# Nanobody variants against an N-acetyltransferase domain-containing protein from Hyphomicrobiales

Target sequence: MTKILETERLTLRTFKAADAPLVAEYVGNWNVCSMLSRVPYPYTREMADQWIAGHAASPDITCAIDFEDAFVGCIGQDQEFGYWLAEPFWGKGIMTEAARAFVSFLFEEKGMHDLASGYKKDNTASGAVLQKCGFEVAGEGTLFCLAQDKQIERWEVTTNRHIWEKVRKDW

Starting nanobody, numbered sequentially along the chain like the target: QVQLVESGGGLVQPGRSLRLSCAASGYRISNNYLAWYRQAPGKQRELVASIYLTVFTTYADSVKGRFTISRDNGKNTVYLQMNSLKPEDTAVYYCNVDARRYWGQGTQVTVSS

This is the structural model for those sequences.
Amino acid sequence: MTKILETERLTLRTFKAADAPLVAEYVGNWNVCSMLSRVPYPYTREMADQWIAGHAASPDITCAIDFEDAFVGCIGQDQEFGYWLAEPFWGKGIMTEAARAFVSFLFEEKGMHDLASGYKKDNTASGAVLQKCGFEVAGEGTLFCLAQDKQIERWEVTTNRHIWEKVRKDW
Amino acid sequence: QVQLVESGGGLVQPGRSLRLSCAASGYRISNNYLAWYRQAPGKQRELVASIYLTVFTTYADSVKGRFTISRDNGKNTVYLQMNSLKPEDTAVYYCNVDARRYWGQGTQVTVSS
């Protein structure tokens, strides 16, 4: 386990094997899982174990989020900027705090020039987080949601270093 | 730019086997949900097999016991082993990554009785 960055209330770190029970619990919650497109449902402990074990060999950046020493969520960058937060911790500004710090890390430390993401159109909370990080609607699309077993409509959003430099002045 | 290139299709007799490969570039397949779909002429594209991580697989009822999906993350490649092929398996087979987001151009499999 390696700390990657810290904020006022949060630590972003690499995952550890001990996180697997809570990953399975948090992602296995329908209210969380159904808002993710790439994650099968039901989500099992064995899936969480293997998902975490695969991070060491991956060049993707995947962080666990700790709030007050409790593991509460995930934020990462592979082909897209993505995240999830355990349901009991919604509505506390945690994801916005994590996302702003992680976006800054991606542009400053990892040399990224552009970021892309998307959110299910009825997931306005996720849209608000992305907007607060400087993401702007670039289009719309559909994506097959594995958990819901159906096509969903989503907003496609992007940001870039130029936008980030302007918006972060207010963070 | 993401590219998915399928290979291994062809014309075969019923009962024979084929192995399809899908090599990805510009996209790392590790940790992602991967799938093979197929489309026969005049029909909708249908899921054939999927894999999450390395061992969590799903198969269409029509192919269970005959087809096996697998992946090699080091080669950034997904495979479909197709055994005991039937004329009903005739279709264009498509590799898919990122839950229907990225598609290959397809490889034709023809099983001729």
């Amino acid at each position: 386990m390696t700390k990657i960055l810290e904020t006022e209330r949060l630590t972003l770190r690499t995952f550890k094997a001990a996180d697997a029970p809570l990953v399975a619990e948090y992602v296995g919650n329908w209210n969380v899982c159904s808002m993710l497109s790439r994650v099968p449902y039901p989500y099992t402990r064995e899936m969480a174990d293997q998902w975490i074990a695969g991070h060491a060999a991956s060049p993707d950046i995947t962080c666990a989020i700790d709030f007050e020493d409790a593991f509460v969520g995930c934020i990462g960058q592979d082909q897209e900027f993505g995240y999830w937060l355990a349901e009991p911790f919604w509505g506390k500004g945690i994801m916005t705090e994590a996302a702003r710090a992680f976006v800054s890390f991606l542009f400053e430390e990892k040399g990224m020039h552009d970021l892309a993401s998307g959110y299910k159109k009825d997931n306005t909370a996720s849209g608000a987080v992305l907007q607060k990080c400087g993401f702007e609607v670039a289009g719309e699309g559909t994506l097959f949601c594995l958990a819901q077993d159906k096509q969903i409509e989503r907003w496609e959003v992007t940001t870039n270093r130029h936008i980030w430099e302007k918006v972060r002045k207010d963070w | 730019q993401v590219q998915l290139v399928e290979s291994g299709g062809g014309l075969v007799q019923p009962g024979r086997s084929l192995r399809l490969s899908c090599a990805a570039s510009g996209y790392r397949i590790s940790n992602n949900y991967l799938a093979w779909y197929r489309q026969a002429p005049g029909k909708q594209r249908e899921l054939v097999a999927s894999i999450y991580l390395t061992v969590f697989t799903t198969y269409a009822d029509s192919v269970k016991g005959r087809f096996t999906i697998s992946r090699d993350n080091g080669k950034n490649t997904v495979y479909l082993q197709m055994n005991s092929l039937k004329p009903e398996d005739t279709a264009v087979y498509y590799c898919n990554v990122d839950a229907r987001r990225y598609w290959g151009q397809g490889t034709q499999v023809t099983v001729s009785s």

All structures and binding outcomes reported here came from computational prediction, not from measurement.

## 1. Y52L

Y52, in the nanobody's CDR2, packed against target residues P40, Y43 and M47 and hydrogen-bonded to Y43. With leucine in its place, the variant was expected to be a weaker binder than the starting design. No reliable pose emerged. Leucine is hydrophobic but lacks tyrosine's reach and hydroxyl, so it probably could not sustain the same interactions.

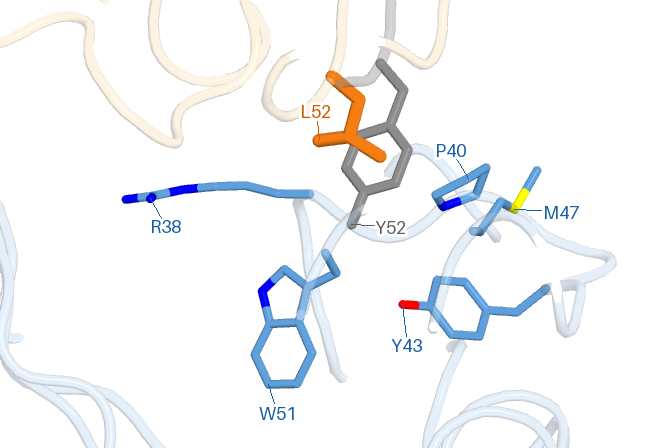
Y52L near target R38, P40, Y43, M47 and W51, with the old side chain in gray, the new one in orange and target residues in blue. In every panel, a dashed line is a polar contact in that particular model; the text counts only contacts that most of the models share.

## 2. F56S

Serine replaced F56, a CDR2 residue lying against E46, M47 and Q50 on a target helix. Predicted binding was about the same, and the replacement was not kept. S56 only grazed M47, but the nanobody's V55 now packed against E46 and Q50, which may have compensated for the missing ring.

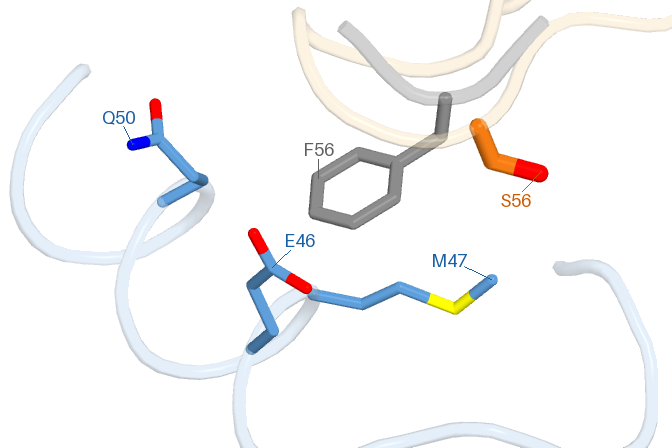
F56S beside target E46, M47 and Q50.

## 3. Y33R

In CDR1, Y33 rested on the target's L146. Exchanging it for arginine gave what was expected to be a weaker binder. The complex could not be modelled with confidence, but a flexible, charged side chain is plausibly a poorer partner for leucine than an aromatic ring.

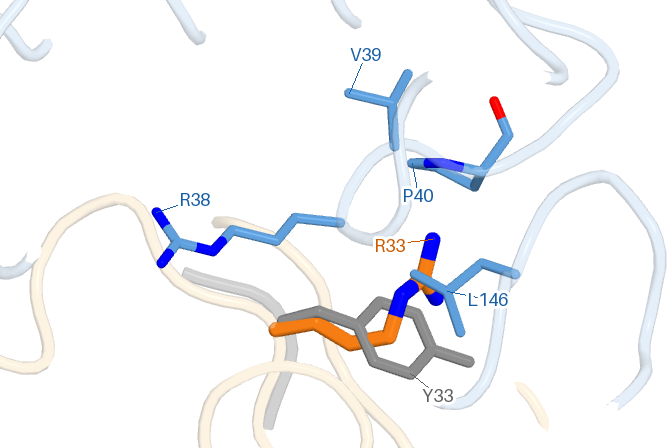
Y33R laid onto the earlier design's pose, with target R38, V39, P40 and L146.

## 4. R101I

R101 in CDR3 formed a salt bridge with target E80 while sitting near two like charges, target R38 and R154. The isoleucine variant was expected to be a weaker binder, and its placement was uncertain. Any relief from repulsion apparently failed to offset losing the salt bridge and putting a hydrophobic group among charged residues.

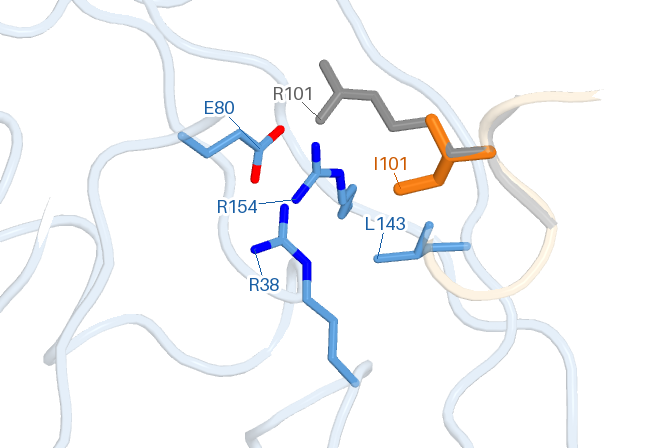
R101I laid onto the earlier design's pose, with target R38, E80, L143 and R154.

## 5. Y52K

Lysine was substituted for the nanobody's Y52, the tyrosine that contacted target P40, Y43 and M47. A weaker binder was expected from this replacement, which yielded no dependable pose. Although lysine can donate hydrogen bonds, it brings a charge and no flat ring, suggesting that this site needed tyrosine's particular combination of shape and polarity.

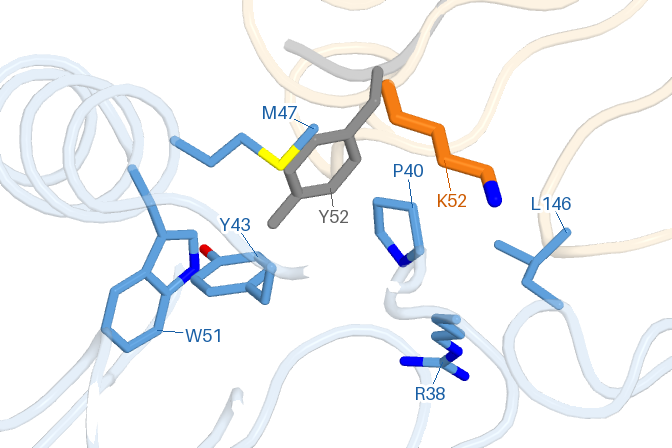
Y52K laid onto the earlier design's pose, with target R38, P40, Y43, M47, W51 and L146.

## 6. L53I

L53 in CDR2 packed against the target's helical residues M47, Q50 and W51. Its isomer, isoleucine, was expected to make the nanobody a weaker binder. The model gave no trustworthy pose. Because the two residues share size and hydrophobicity, shape was the likely cause: isoleucine branches nearer the backbone and may have fitted the helix surface less well.

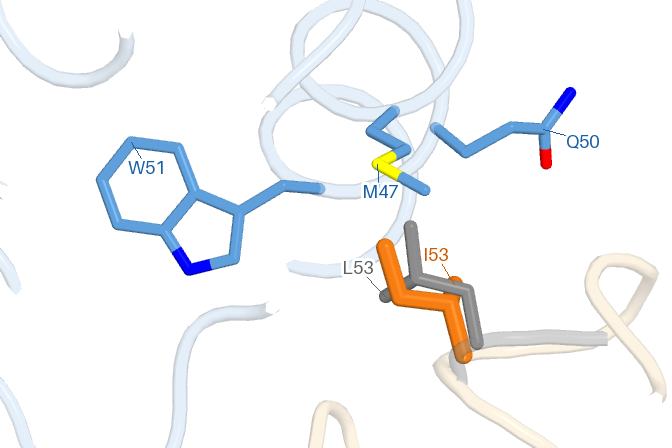
L53I beside target M47, Q50 and W51.

## 7. A99G

Glycine took the place of A99, a CDR3 residue that only brushed target S37, L143 and F144. The variant was expected to be neither a stronger nor a weaker binder and was set aside. G99 made a backbone-to-backbone hydrogen bond with F144, a gain perhaps balanced by glycine's greater flexibility.

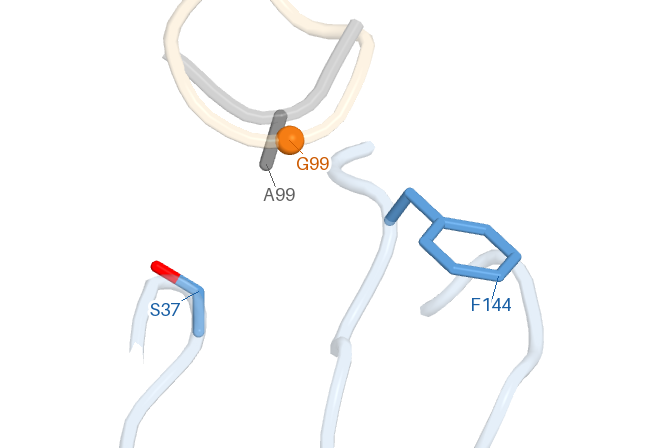
A99G near target S37 and F144.

## 8. V55I

V55 in CDR2, which had only a glancing contact with target Q50, was enlarged to isoleucine. Expected binding hardly changed, so valine stayed. I55 packed against Q50, but the nanobody's L53 no longer packed against target M47, and the two effects may have cancelled.

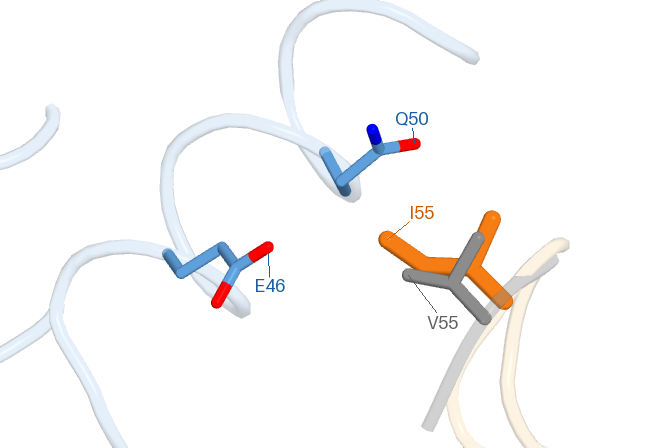
V55I beside target E46 and Q50.

## 9. T54S

T54 in CDR2 hydrogen-bonded to target Q50 and was replaced by serine, which retains the hydroxyl without the methyl group. The result was expected to be a comparable binder and was not adopted. S54 held no consistent contact with the target, implying that this hydrogen bond contributed little.

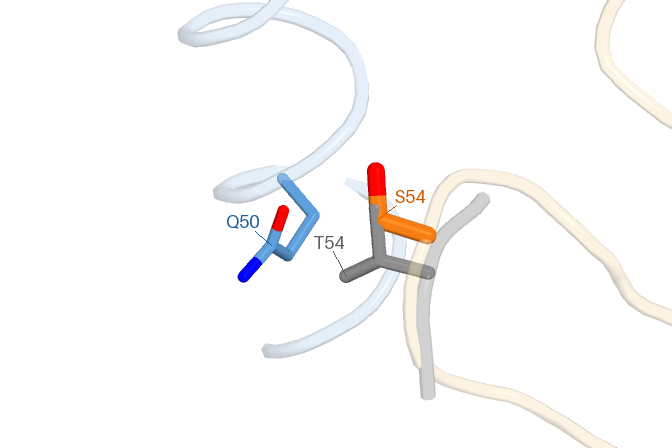
T54S beside target Q50.

## 10. Y52F

Phenylalanine removed only the hydroxyl from the nanobody's Y52, which packed against target P40, Y43 and M47 and hydrogen-bonded to Y43. This variant was expected to be a weaker binder. It could not be positioned reliably despite keeping the ring, pointing to the hydrogen bond as an important anchor. The starting sequence remained the working design.

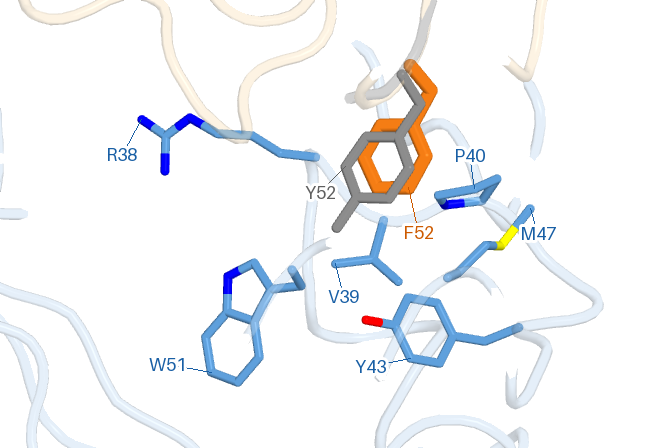
Y52F near target R38, V39, P40, Y43, M47 and W51.

## 11. S30I

S30 in CDR1 made only marginal contact with target S58. With isoleucine there, the nanobody was expected to be a stronger binder, and it became the working design. I30 packed against target A57 and S58, where a helix gives way to a loop, and the nanobody's R28 gained packing against target Q79. The larger nonpolar side chain probably covered surface that serine had left unused.

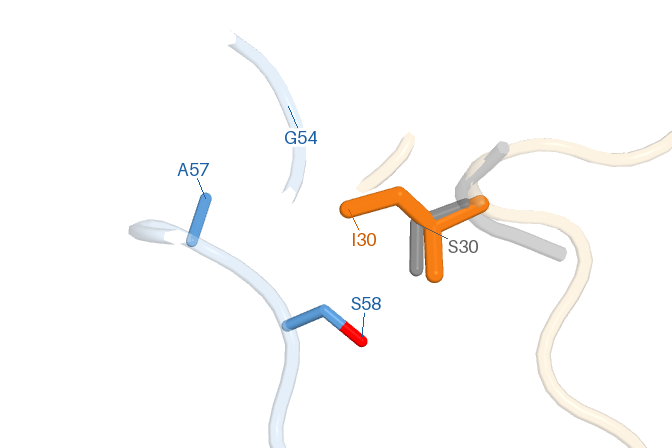
S30I near target G54, A57 and S58.

## 12. R100Q

R100 in CDR3, which lay against F144 on a target strand, was changed to glutamine. The variant was expected to bind about as well as the working design and was not retained. Q100 kept the F144 contact and hydrogen-bonded to target Q151. Elsewhere, the nanobody's A99 gained a backbone hydrogen bond with F144 and its R101 a salt bridge with target E156, while I30 lost its packing on target A57. The positive charge thus seemed dispensable if the side chain stayed polar.

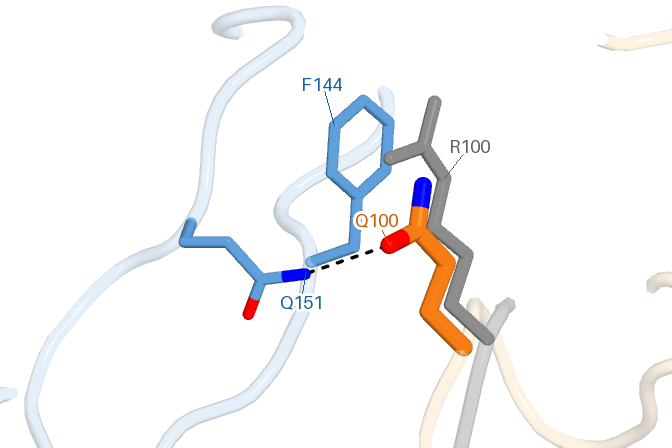
R100Q beside target F144 and Q151.

## 13. R100F

Phenylalanine was next placed at R100, the CDR3 position facing target F144. The prediction was for a weaker binder than the working design. F100 still packed against F144, but the nanobody's R28 lost its packing on target Q79. The contacts did not fully explain the decline, although this site may suit flexible polar residues, such as arginine and glutamine, better than a rigid ring.

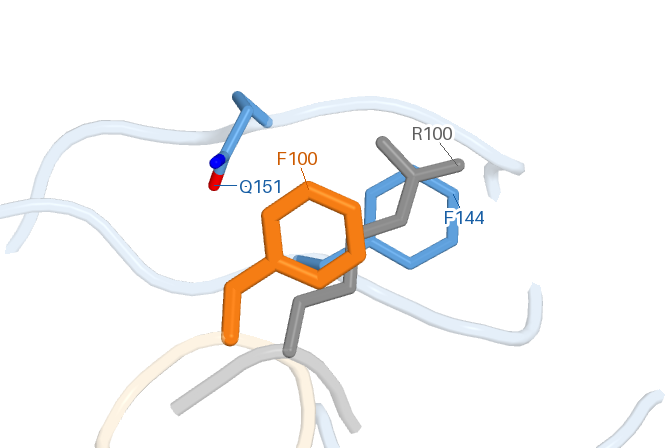
R100F beside target F144 and Q151.

## 14. N32K

N32 in CDR1 scarcely reached target Q79. Replacing it with lysine produced what was expected to be a far stronger binder, and this became the working design. K32 formed a salt bridge with target D60, while the nanobody's R28 gave up its own bridge to D60 and its contacts with Q79. The nanobody's I30 and N31 both gained packing on target G54, and N31 hydrogen-bonded to the backbone of target W51. Supplying the positive charge from position 32 probably let CDR1 settle more closely against the helix.

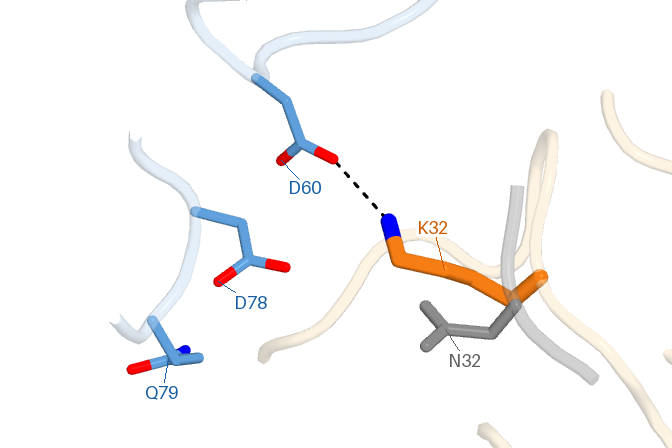
N32K near target D60, D78 and Q79.

## 15. R28S

By this stage R28 in CDR1 packed only against target P59. Shortened to serine, it gave a variant expected to be a stronger binder, which was carried forward as the working design. S28 preserved the P59 contact. In addition, the nanobody's Y27 packed against and hydrogen-bonded to target D78, and its framework residue V2 met target Q79. Removing a bulky arginine that had lost its salt bridge may have allowed these neighbors to approach.

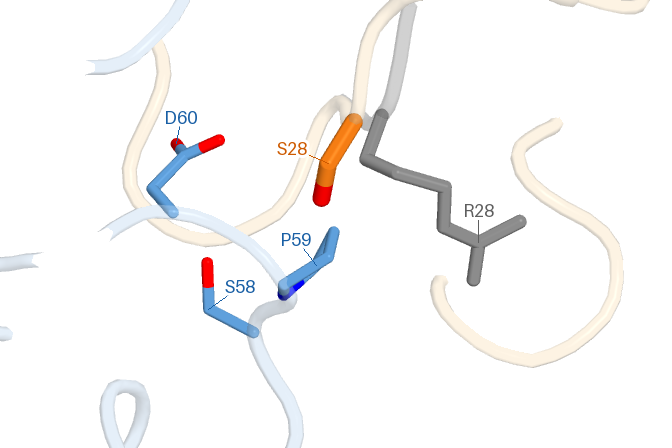
R28S near target S58, P59 and D60.

## 16. I30S

I30 in CDR1, now packed against target G54, A57 and S58, was returned to serine. The reversion was expected to be a far weaker binder than the working design. S30 retained only the S58 contact. This supported the inference that nonpolar bulk over the small residues G54 and A57 was a major part of the interface, even with K32 and S28 present in the nanobody.

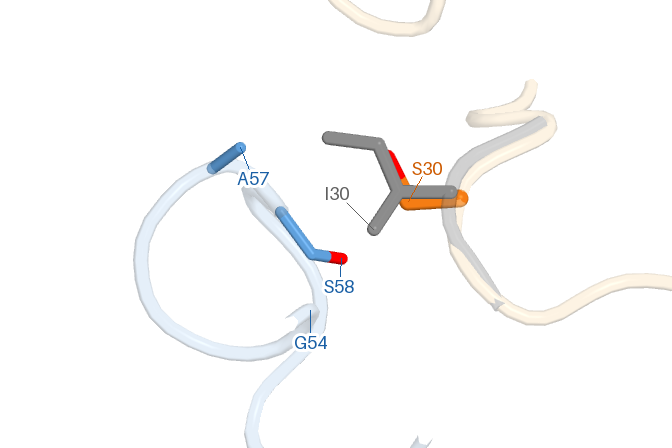
I30S near target G54, A57 and S58.

## 17. Y52F

The nanobody's Y52 still packed against target P40, Y43 and M47 and hydrogen-bonded to Y43 when phenylalanine was tested in the remodelled working design. The variant was expected to be a weaker binder. This time the pose was well defined: F52 kept the ring's packing but lacked the hydrogen bond. That gave more direct evidence that the hydroxyl mattered.

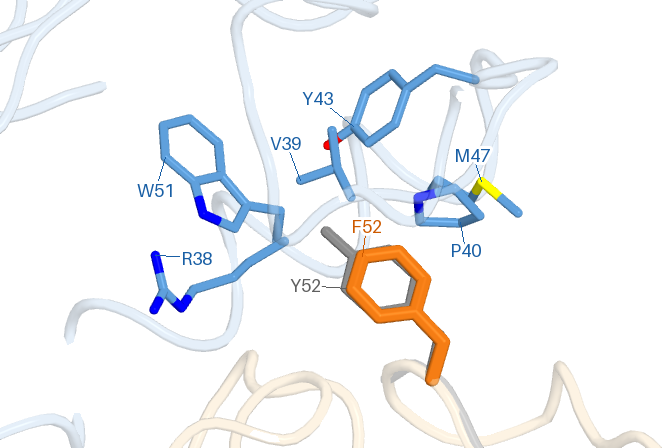
Y52F with target R38, V39, P40, Y43, M47 and W51.

## 18. Y102S

Serine replaced Y102, a CDR3 residue that only skimmed target Q79. Compared with the working design, the variant was expected to be a weaker binder. S102 made no persistent target contact, and the nanobody's A99 and R100 lost their packing on target L146 and F144, respectively. A new salt bridge from its K32 to target D78 and less repulsion between its R101 and target R38 evidently did not compensate. The tyrosine may have acted indirectly by supporting the shape of CDR3.

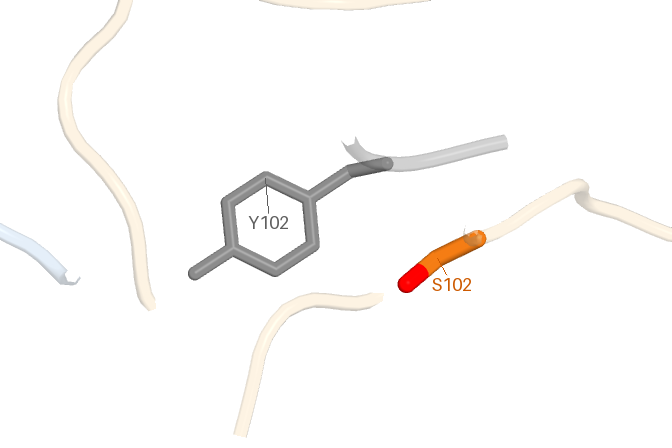
Y102S, with the old binder laid onto the new pose and no target residue close enough to be drawn.

## The resulting design and the target's preferences

The best design was variant 15, which combined S30I, N32K and R28S, all in CDR1. It had a confidently modelled interface and was expected to be a far stronger binder than the starting nanobody.

Final sequence: QVQLVESGGGLVQPGRSLRLSCAASGYSIINKYLAWYRQAPGKQRELVASIYLTVFTTYADSVKGRFTISRDNGKNTVYLQMNSLKPEDTAVYYCNVDARRYWGQGTQVTVSS

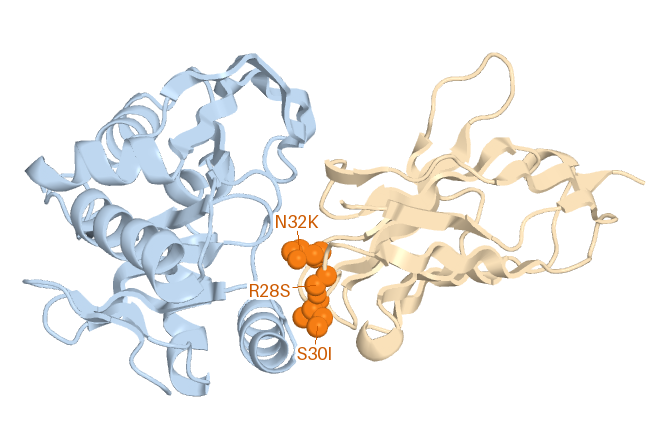
The whole final complex, with the target in pale blue, the nanobody in pale orange and the side chains that differ from the start as orange spheres.

In CDR1, the predictions favored a sizeable hydrophobic residue at position 30 over target G54, A57 and S58, and lysine at position 32 to pair with target D60. Once that lysine was present, a small residue was preferred to arginine at position 28. Tyrosine at position 33, against target L146, was favored over arginine.

In CDR2, they favored tyrosine at position 52, with its ring on target P40, Y43 and M47 and its hydroxyl bonded to Y43, and leucine at position 53 against target M47, Q50 and W51. Positions 54 to 56 tolerated the replacements tested.

In CDR3, they favored a flexible polar residue at position 100 beside target F144, arginine at position 101 near the target's acidic D78 and E80, and tyrosine at position 102. The nanobody's D98 formed a salt bridge with target R38 but was never varied.

Overall, the predictions argued against removing the hydroxyl at nanobody position 52, moving the branch point at 53, putting a positive charge at 33, introducing hydrophobic residues at 100 or 101, and shrinking 30 or 102 to serine.